Side-chain swaps in a minibinder against YhfA

The target is protein YhfA from Tissierellia.

Target sequence: MYKTNISAKLKGNMAFEMDINGHTVITDASAENGGNDLGPSPKALLLAGLIGCSGIDIMSITKKLKVELDDVNVDIEAEVRDEDPKIYNYIKVIYRFKGKNVQYDKVERAVKLSMEKYCGVSAMLEKAVPITYEVVVE

Starting binder sequence: NPARRRRRVEGSVQSPEARARRARYRASGGVDEEDLAWLIDELRDQNDDGASEEEIEEDARDFLEELASLN

Modelled complex:
Amino acid sequence: MYKTNISAKLKGNMAFEMDINGHTVITDASAENGGNDLGPSPKALLLAGLIGCSGIDIMSITKKLKVELDDVNVDIEAEVRDEDPKIYNYIKVIYRFKGKNVQYDKVERAVKLSMEKYCGVSAMLEKAVPITYEVVVE
Amino acid sequence: NPARRRRRVEGSVQSPEARARRARYRASGGVDEEDLAWLIDELRDQNDDGASEEEIEEDARDFLEELASLN
């Protein structure tokens, strides 16, 4: 068990500059919402965290299984509800694997293990929003 | 090749099966035995290096322990 910390400071108007493990991340509101569009919307970072966390697991597992991948692309399809506060009604994560000889059963299992068990972001978010995934070999 | 371009499986992280697997994993206090059995089978199928069954099991356990710590 260990503690983790993130610090941030106001960069101006609505934008916050954050130091995350020595990496700078800026969030902001869109101009339509009174911000300056200096970085991604904060809610979208939840989706980015889901992609990144599961992606680390998936690359570790597929490497262990010696799956030869030329590329991995991930898309999220999500819906923001009409009511305030505007939350996601669902999140669908689409993993697209490219390679000469991608064994479908191996990449499918990698995604399943991560999204259903090992990914901490998925484990946290699944308590608040429906999450599905799709595995595509191209 | 159209067959290469489209293969789809859909899953849910909130299915009863997924919740049961997550609960067993939390209760195990260690490596999930279902995952271990699966990974041993996969590594055995790929055993290009001629590893023994004991070496394959140790490798699978080590990997699953490392994977769990990434999260």
């Amino acid at each position: 068990m260990y503690k983790t910390n993130i610090s941030a400071k106001l960069k101006g108007n609505m934008a916050f500059e954050m130091d995350i493990n020595g990496h700078t991340v800026i969030t902001d509101a869109s101009a339509e919402n009174g911000g300056n569009d200096l970085g991604p919307s904060p809610k979208a970072l939840l989706l980015a965290g889901l992609i990144g966390c599961s992606g680390i697991d998936i690359m570790s597992i597929t490497k262990k299984l010696k799956v030869e991948l030329d590329d991995v692309n991930v898309d999220i399809e999500a819906e923001v509800r009409d009511e305030d506060p505007k939350i996601y009604n669902y999140i669908k994560v689409i993993y697209r694997f490219k390679g000469k000889n991608v064994q479908y059963d191996k990449v499918e299992r990698a995604v399943k293990l991560s999204m259903e068990k090992y990914c901490g972001v998925s484990a946290m978010l699944e308590k608040a929003v429906p999450i599905t995934y799709e595995v595509v070999v191209e | 090749n159209p067959a290469r371009r489209r293969r789809r499986v859909e899953g849910s992280v909130q299915s009863p099966e997924a919740r049961a697997r997550r609960a067993r994993y939390r209760a195990s206090g260690g490596v999930d035995e279902e995952d271990l059995a699966w990974l041993i089978d996969e590594l055995r199928d790929q055993n290009d290096d001629g590893a023994s069954e004991e070496e394959i099991e140790e490798d699978a356990r080590d990997f699953l322990e490392e994977l769990a710590s990434l999260n």

Nothing here is measured in a lab: every structure and every effect on binding is a computed prediction.

Mutant 1. The starting binder, our first baseline, is changed by A18W. In its first helix, A18 rests against target E116. What follows for predicted binding is impairment. The tryptophan reaches target M115 and hydrogen-bonds to the E116 backbone, but binder V9 loses its backbone bond to target V135. The large ring may gain local contact at the expense of strand pairing, and the swap is dropped.

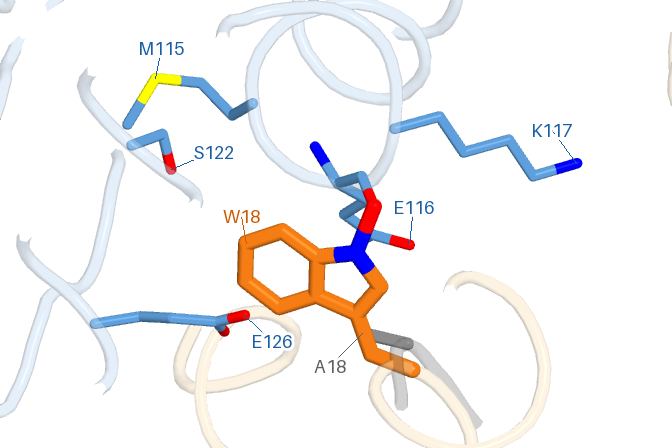
A18W near target M115, E116 and E126, with the old side chain gray, the new one orange and target residues blue. These views use one predicted model apiece and draw its polar contacts as dashes; some don't hold up in repeat predictions, and the text doesn't count them.

Mutant 2. Next comes E10H+F63D. Binder E10, on the strand, sits near the like-charged target E134, while F63, in the third helix, lies against target S60, I61 and K64. Modelled binding is weaker than the baseline's. H10 touches E134, and D63 forms a salt bridge with K64 but leaves S60 and I61. Binder L43 and D59 also lose K64. Lost nonpolar packing is a plausible cause, though neither swap is tested alone.

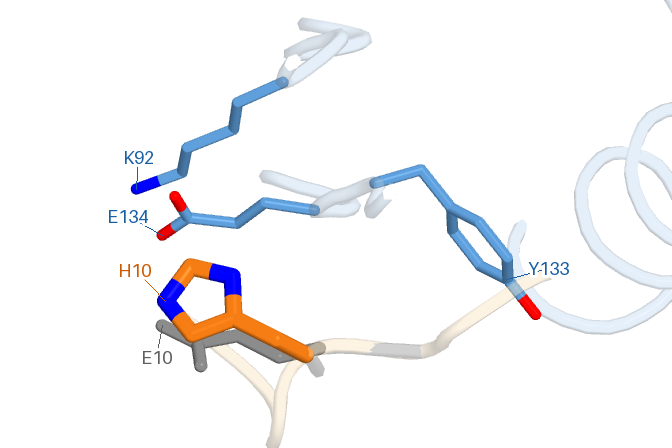
E10H beside target K92, Y133 and E134.

Mutant 3. Binder G11 pairs its backbone with target Y133. Under G11E, predicted affinity holds steady. The backbone bond survives and the glutamate leans on Y133, but it approaches the acidic target E108 and E116, and binder V9 loses Y104 and E108. Gains and costs may cancel, so glycine stays.

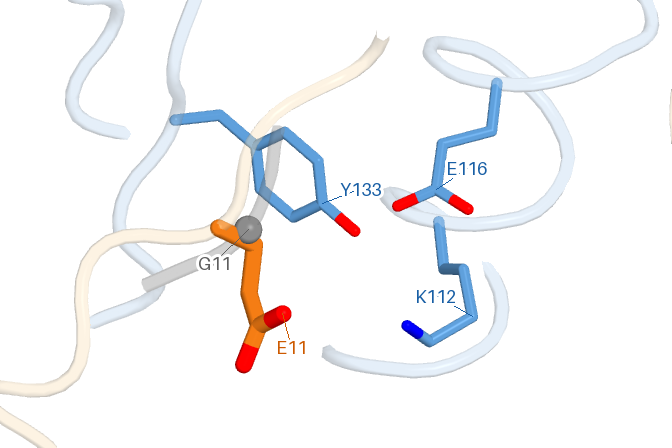
G11E with target K112, E116 and Y133.

Mutant 4. The binder is changed by Q14N+L67F. Its loop residue Q14 hydrogen-bonds to the backbone of target E126, V129 and I131, and L67, in the third helix, touches target D57, I61 and Y118. The computed effect on binding is enhancement. The shorter N14 keeps those bonds, while F67 retains the leucine's partners and adds S60. The ring may fill this patch more fully, but the credit cannot be divided. Both swaps enter the baseline.

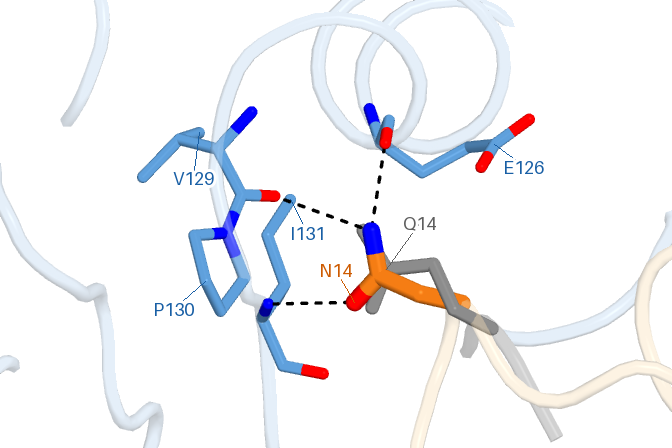
Q14N beside target E126, V129, P130 and I131.

Mutant 5. R19L+Y25I alters the binder's first helix, where R19 forms a salt bridge with target E126 and Y25 lies against target K117 and Y118. Predicted binding is far weaker than the baseline's. The mutant cannot be placed reliably on the target, so its contacts are unknown. Leucine cannot make the salt bridge, and isoleucine, branched close to the backbone, may fit this helix poorly. Either could be responsible, and neither is kept.

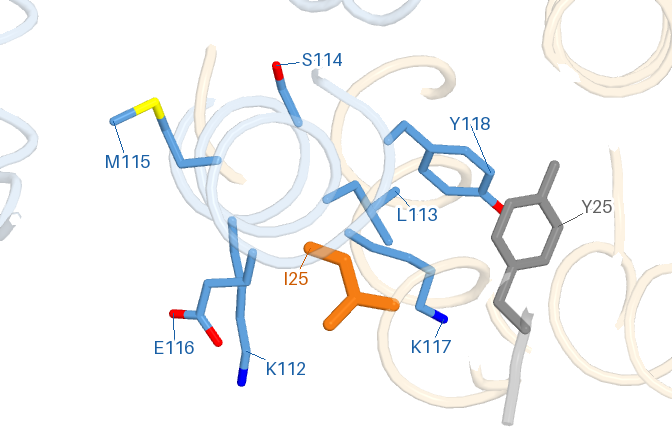
Y25I, with the mutant overlaid on the earlier design's pose, near target L113, K117 and Y118.

Mutant 6. Binder S12, on the strand, only grazes target E116 and the stretch from I131 to Y133. Under S12E, expected affinity is essentially unchanged. The glutamate is just as peripheral, which probably explains the tolerance, although the binder's strand loses some contacts, including the salt bridge from R8 to target E134. Serine stays.

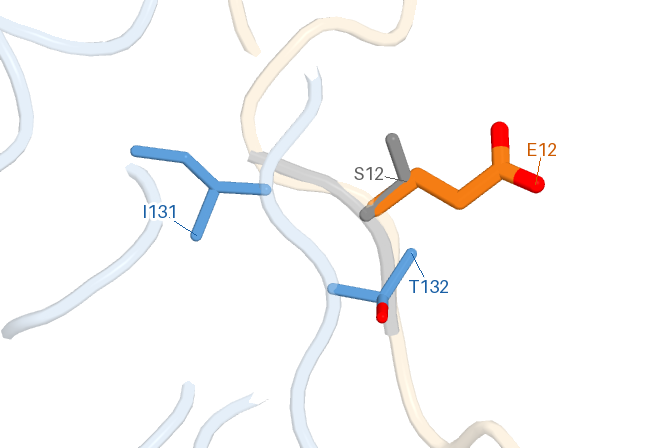
S12E next to target I131 and T132.

Mutant 7. The binder is changed by A18F+F67Y. Its A18 touches target E116, and F67 sits among target D57, S60, I61 and Y118. The result for predicted binding is severe impairment, and no trustworthy complex emerges. A ring at 18 may crowd the interface, as suspected for tryptophan, or the added hydroxyl at 67 may suit its surroundings poorly. The pair is dropped with the cause unresolved.

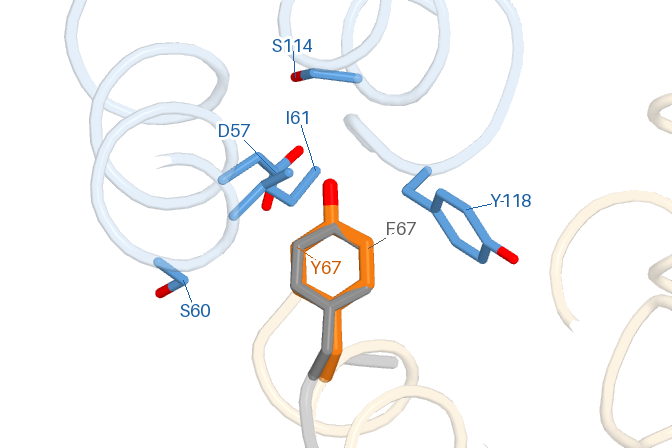
F67Y among target D57, S60, I61 and Y118.

Mutant 8. In A18V+E34K, the alanine against target E116 is replaced along with binder E34, a second-helix residue that brushes target R109. Modelled binding is on par with the baseline's. V18 still touches E116, and K34 finds no lasting partner. Binder R22 trades its salt bridge with target E126 for hydrogen bonds to S122 and the M115 backbone. A modest side chain seems tolerable at 18, but neither swap is adopted.

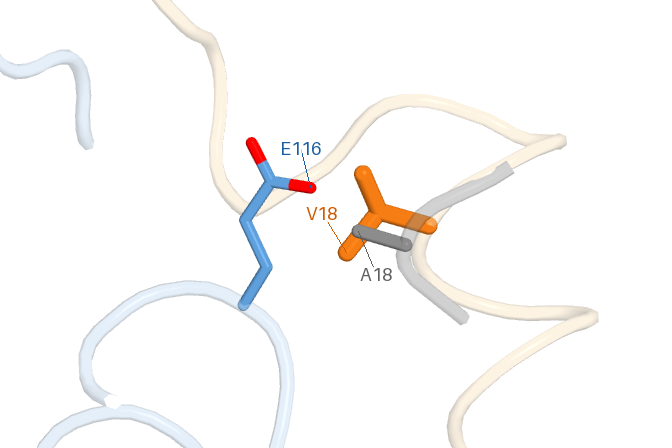
A18V against target E116.

Mutant 9. Binder F63 lies across target S60, I61 and K64. Under F63Y, computed affinity holds steady. The tyrosine stays against K64 and hydrogen-bonds to S60 and the backbone of S60 and I61. These polar contacts may simply compensate for the packing they replace, so phenylalanine remains.

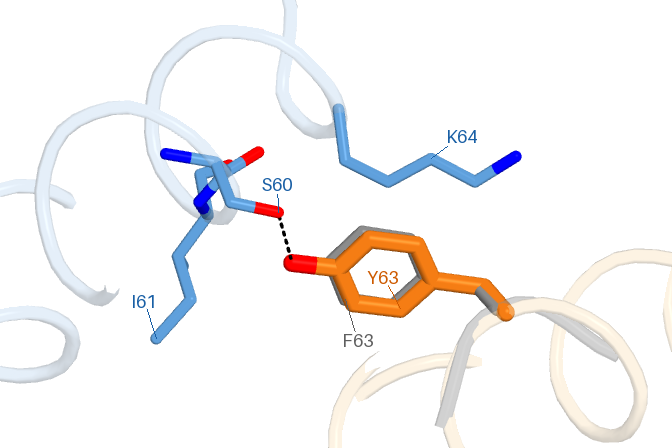
F63Y with target S60, I61 and K64.

Mutant 10. The binder is changed by R7Y, at a strand position that leans on target Y104. What follows for predicted binding is enhancement. The tyrosine keeps Y104, hydrogen-bonds to target E108, and meets V137 through both packing and a backbone hydrogen bond. Aromatic residues are comfortable in strands, and this one probably secures a longer pairing with the target's sheet. R7Y is carried forward.

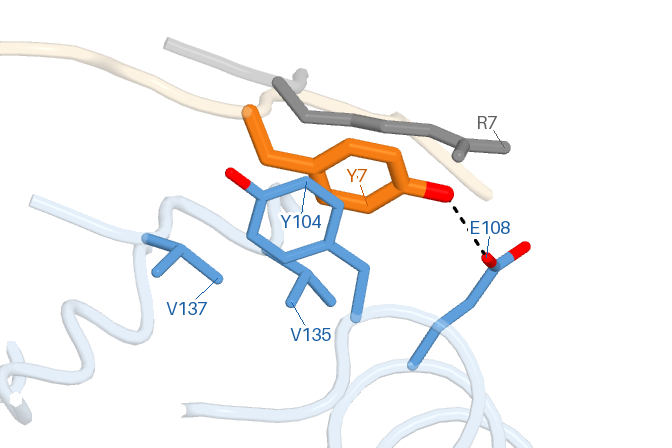
R7Y among target Y104, E108, V135 and V137.

Mutant 11. Y25L replaces the binder tyrosine that rests on target K117 and Y118. Modelled binding is stronger than the baseline's. Leucine keeps both partners, while binder R21 and R22 now reach K117, and V13 exchanges target Y133 for S122. The smaller side chain may let the first helix settle closer, and leucine favors helices more than the isoleucine of mutant 5 does. Y25L joins the baseline.

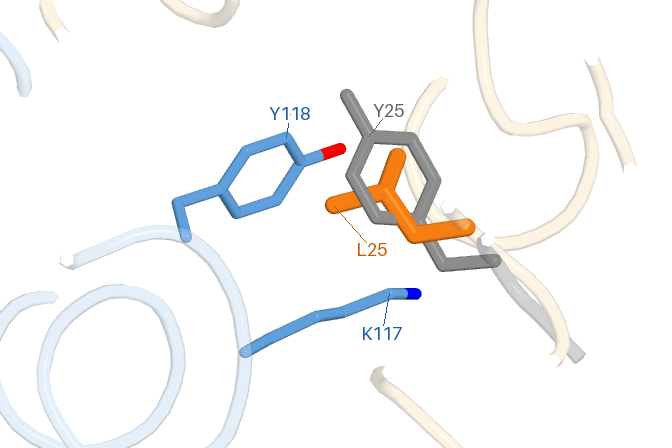
Y25L against target K117 and Y118.

Mutant 12. Binder R4, in the N-terminal loop, has only glancing contact with target E138. Under R4H, predicted affinity stays about level. Histidine is equally detached, suggesting that this position contributes little, and the swap is left behind.

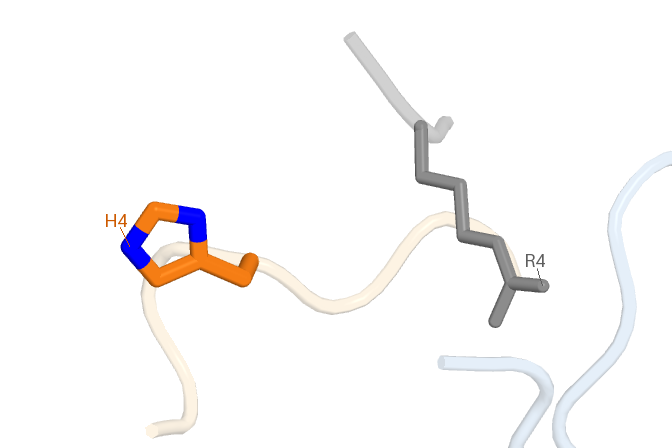
R4H, with the old binder overlaid on the new pose and no target residue near enough to draw.

Mutant 13. The binder is changed by D32W, at a loop aspartate that forms a salt bridge with target K117. The expected consequence for binding is impairment. Tryptophan gives up the bridge and merely skims target Y118, which also loses touch with binder A68. Bulk apparently cannot substitute for a well-placed charge, so D32 stays.

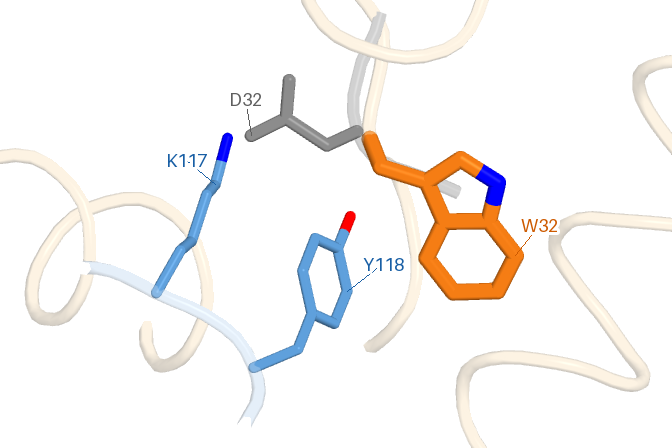
D32W near target K117 and Y118.

Mutant 14. V13F replaces a binder loop valine nestled among target M115, S122, E126 and I131. Predicted binding is much weaker than the baseline's. Phenylalanine keeps the backbone bond to I131, but its packing shifts to M115 and E116. Binder N14 and R19 stop resting against target E126, and N14 loses its bond to V129. The ring is probably too large for the valine's niche and displaces its neighbors, so valine is retained.

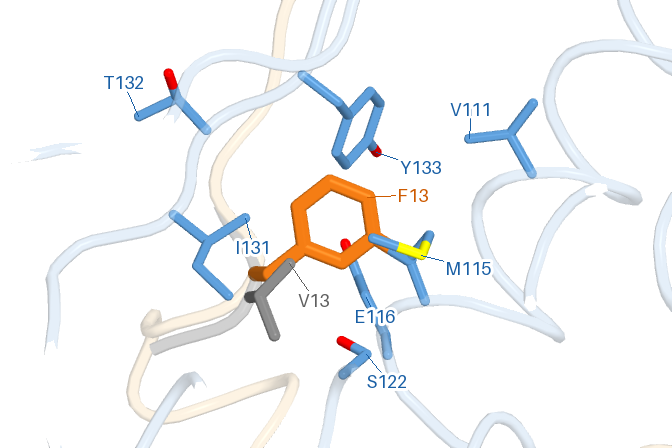
V13F among target M115, E116, S122 and I131.

Mutant 15. In the baseline, binder F67 touches target D57, I61 and Y118. Under F67H, computed affinity goes down. Histidine reaches the same residues, although binder A68 loses Y118. Its smaller, more polar ring likely makes a poorer partner for I61 and Y118, an explanation that could extend to the hydroxyl in mutant 7. Phenylalanine stays.

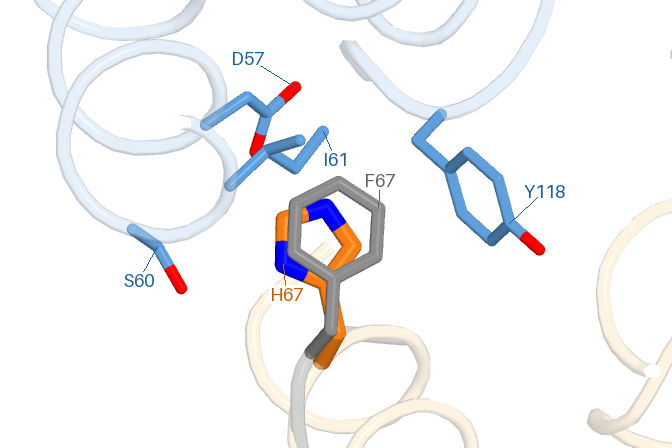
F67H with target D57, S60, I61 and Y118.

Mutant 16. The binder is changed by A18V+L64K. Its A18 contacts target E116, while L64, in the third helix, hardly reaches target Y118. Predicted binding suffers a large impairment. Both new residues keep much the same contacts, but binder V13 slips off target S122, and N14 and R19 lose packing with E126. Because A18V was tolerated in mutant 8, albeit in a different background, suspicion leans toward L64K. A charge there might disturb the binder's own fold, which these contacts cannot establish. Both swaps are dropped.

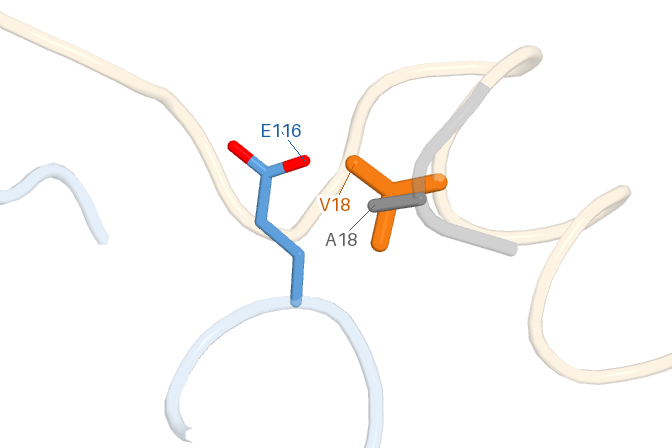
A18V beside target E116.

Mutant 17. E58A replaces a glutamate in the binder's third helix that has no consistent partner on the target. Modelled binding matches the baseline's. Alanine makes no contact either, as befits a position away from the interface, and the baseline is unchanged.

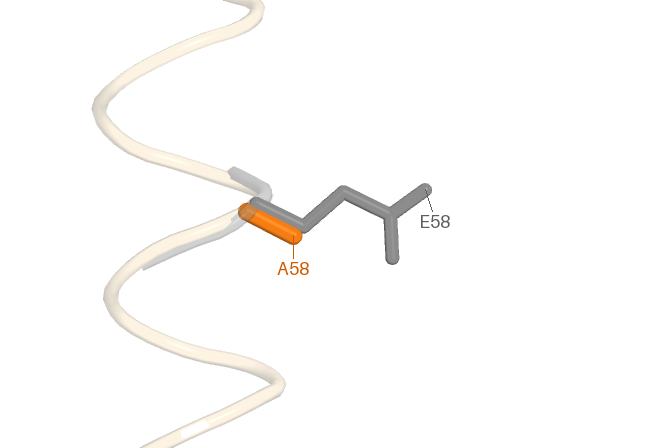
E58A, with no target residue within drawing range.

Mutant 18. The binder's C-terminal N71 sits at the fringe of target C53 and D57. Under N71Q, predicted affinity holds steady. The longer glutamine settles against C53, but an extra contact at a chain end apparently adds little, and the swap is not kept.

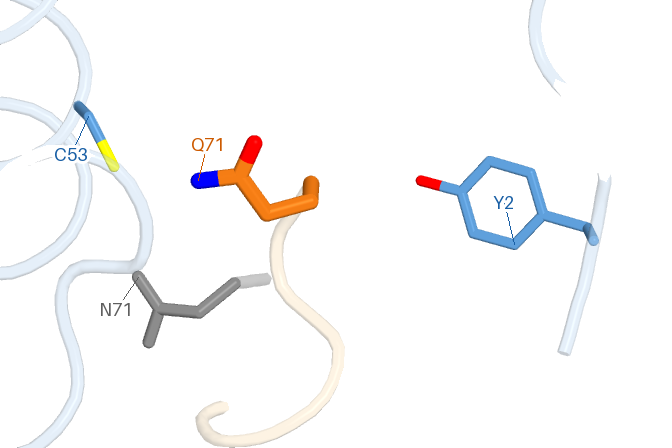
N71Q near target Y2 and C53, with the old binder overlaid on the new pose.

The best design overall is mutant 11, which carries R7Y+Q14N+Y25L+L67F. It is predicted to bind far better than the starting binder, with a confidently modelled interface.

Final binder sequence: NPARRRYRVEGSVNSPEARARRARLRASGGVDEEDLAWLIDELRDQNDDGASEEEIEEDARDFLEEFASLN

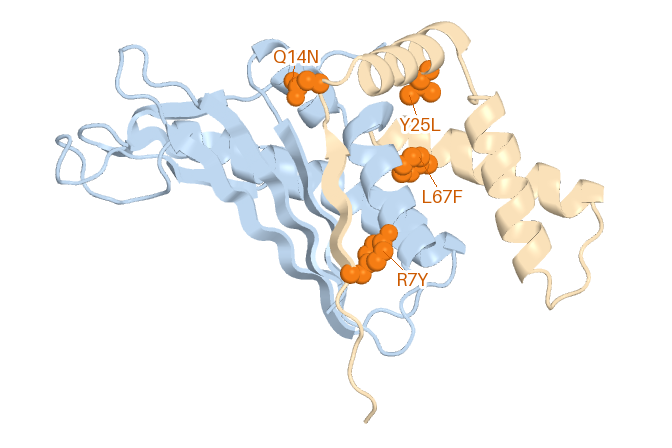
The whole final complex, with the target pale blue, the binder pale orange and the side chains that differ from the start as orange spheres.

The predictions favor a binder that pairs a strand with the target's sheet and lays helices against the target's helices. Binder positions 7, 9, 11 and 13 supply backbone bonds to target V137, V135, Y133 and I131. Tyrosine suits position 7, combining packing with a hydrogen bond to target E108. Position 13 favors a compact nonpolar side chain such as valine, and an amide at 14 bonds to the target backbone around V129.

Around target K117 and Y118, the models favor leucine at binder position 25 and an acidic residue at 32, alongside binder D35. Position 18, facing target E116, is best kept small. Binder R19, R21 and R22 complement target E116 and E126, though none is swapped alone. Near target I61, phenylalanine is the preferred residue at binder position 67, and either phenylalanine or tyrosine serves at 63.

The predictions argue against large rings at binder positions 13 and 18, losing the charge at 32, and histidine at 67. Paired swaps add more tentative warnings about R19L, Y25I, F63D, L64K and F67Y. The swaps tried at the peripheral binder positions 4, 12, 58 and 71 bring little predicted change.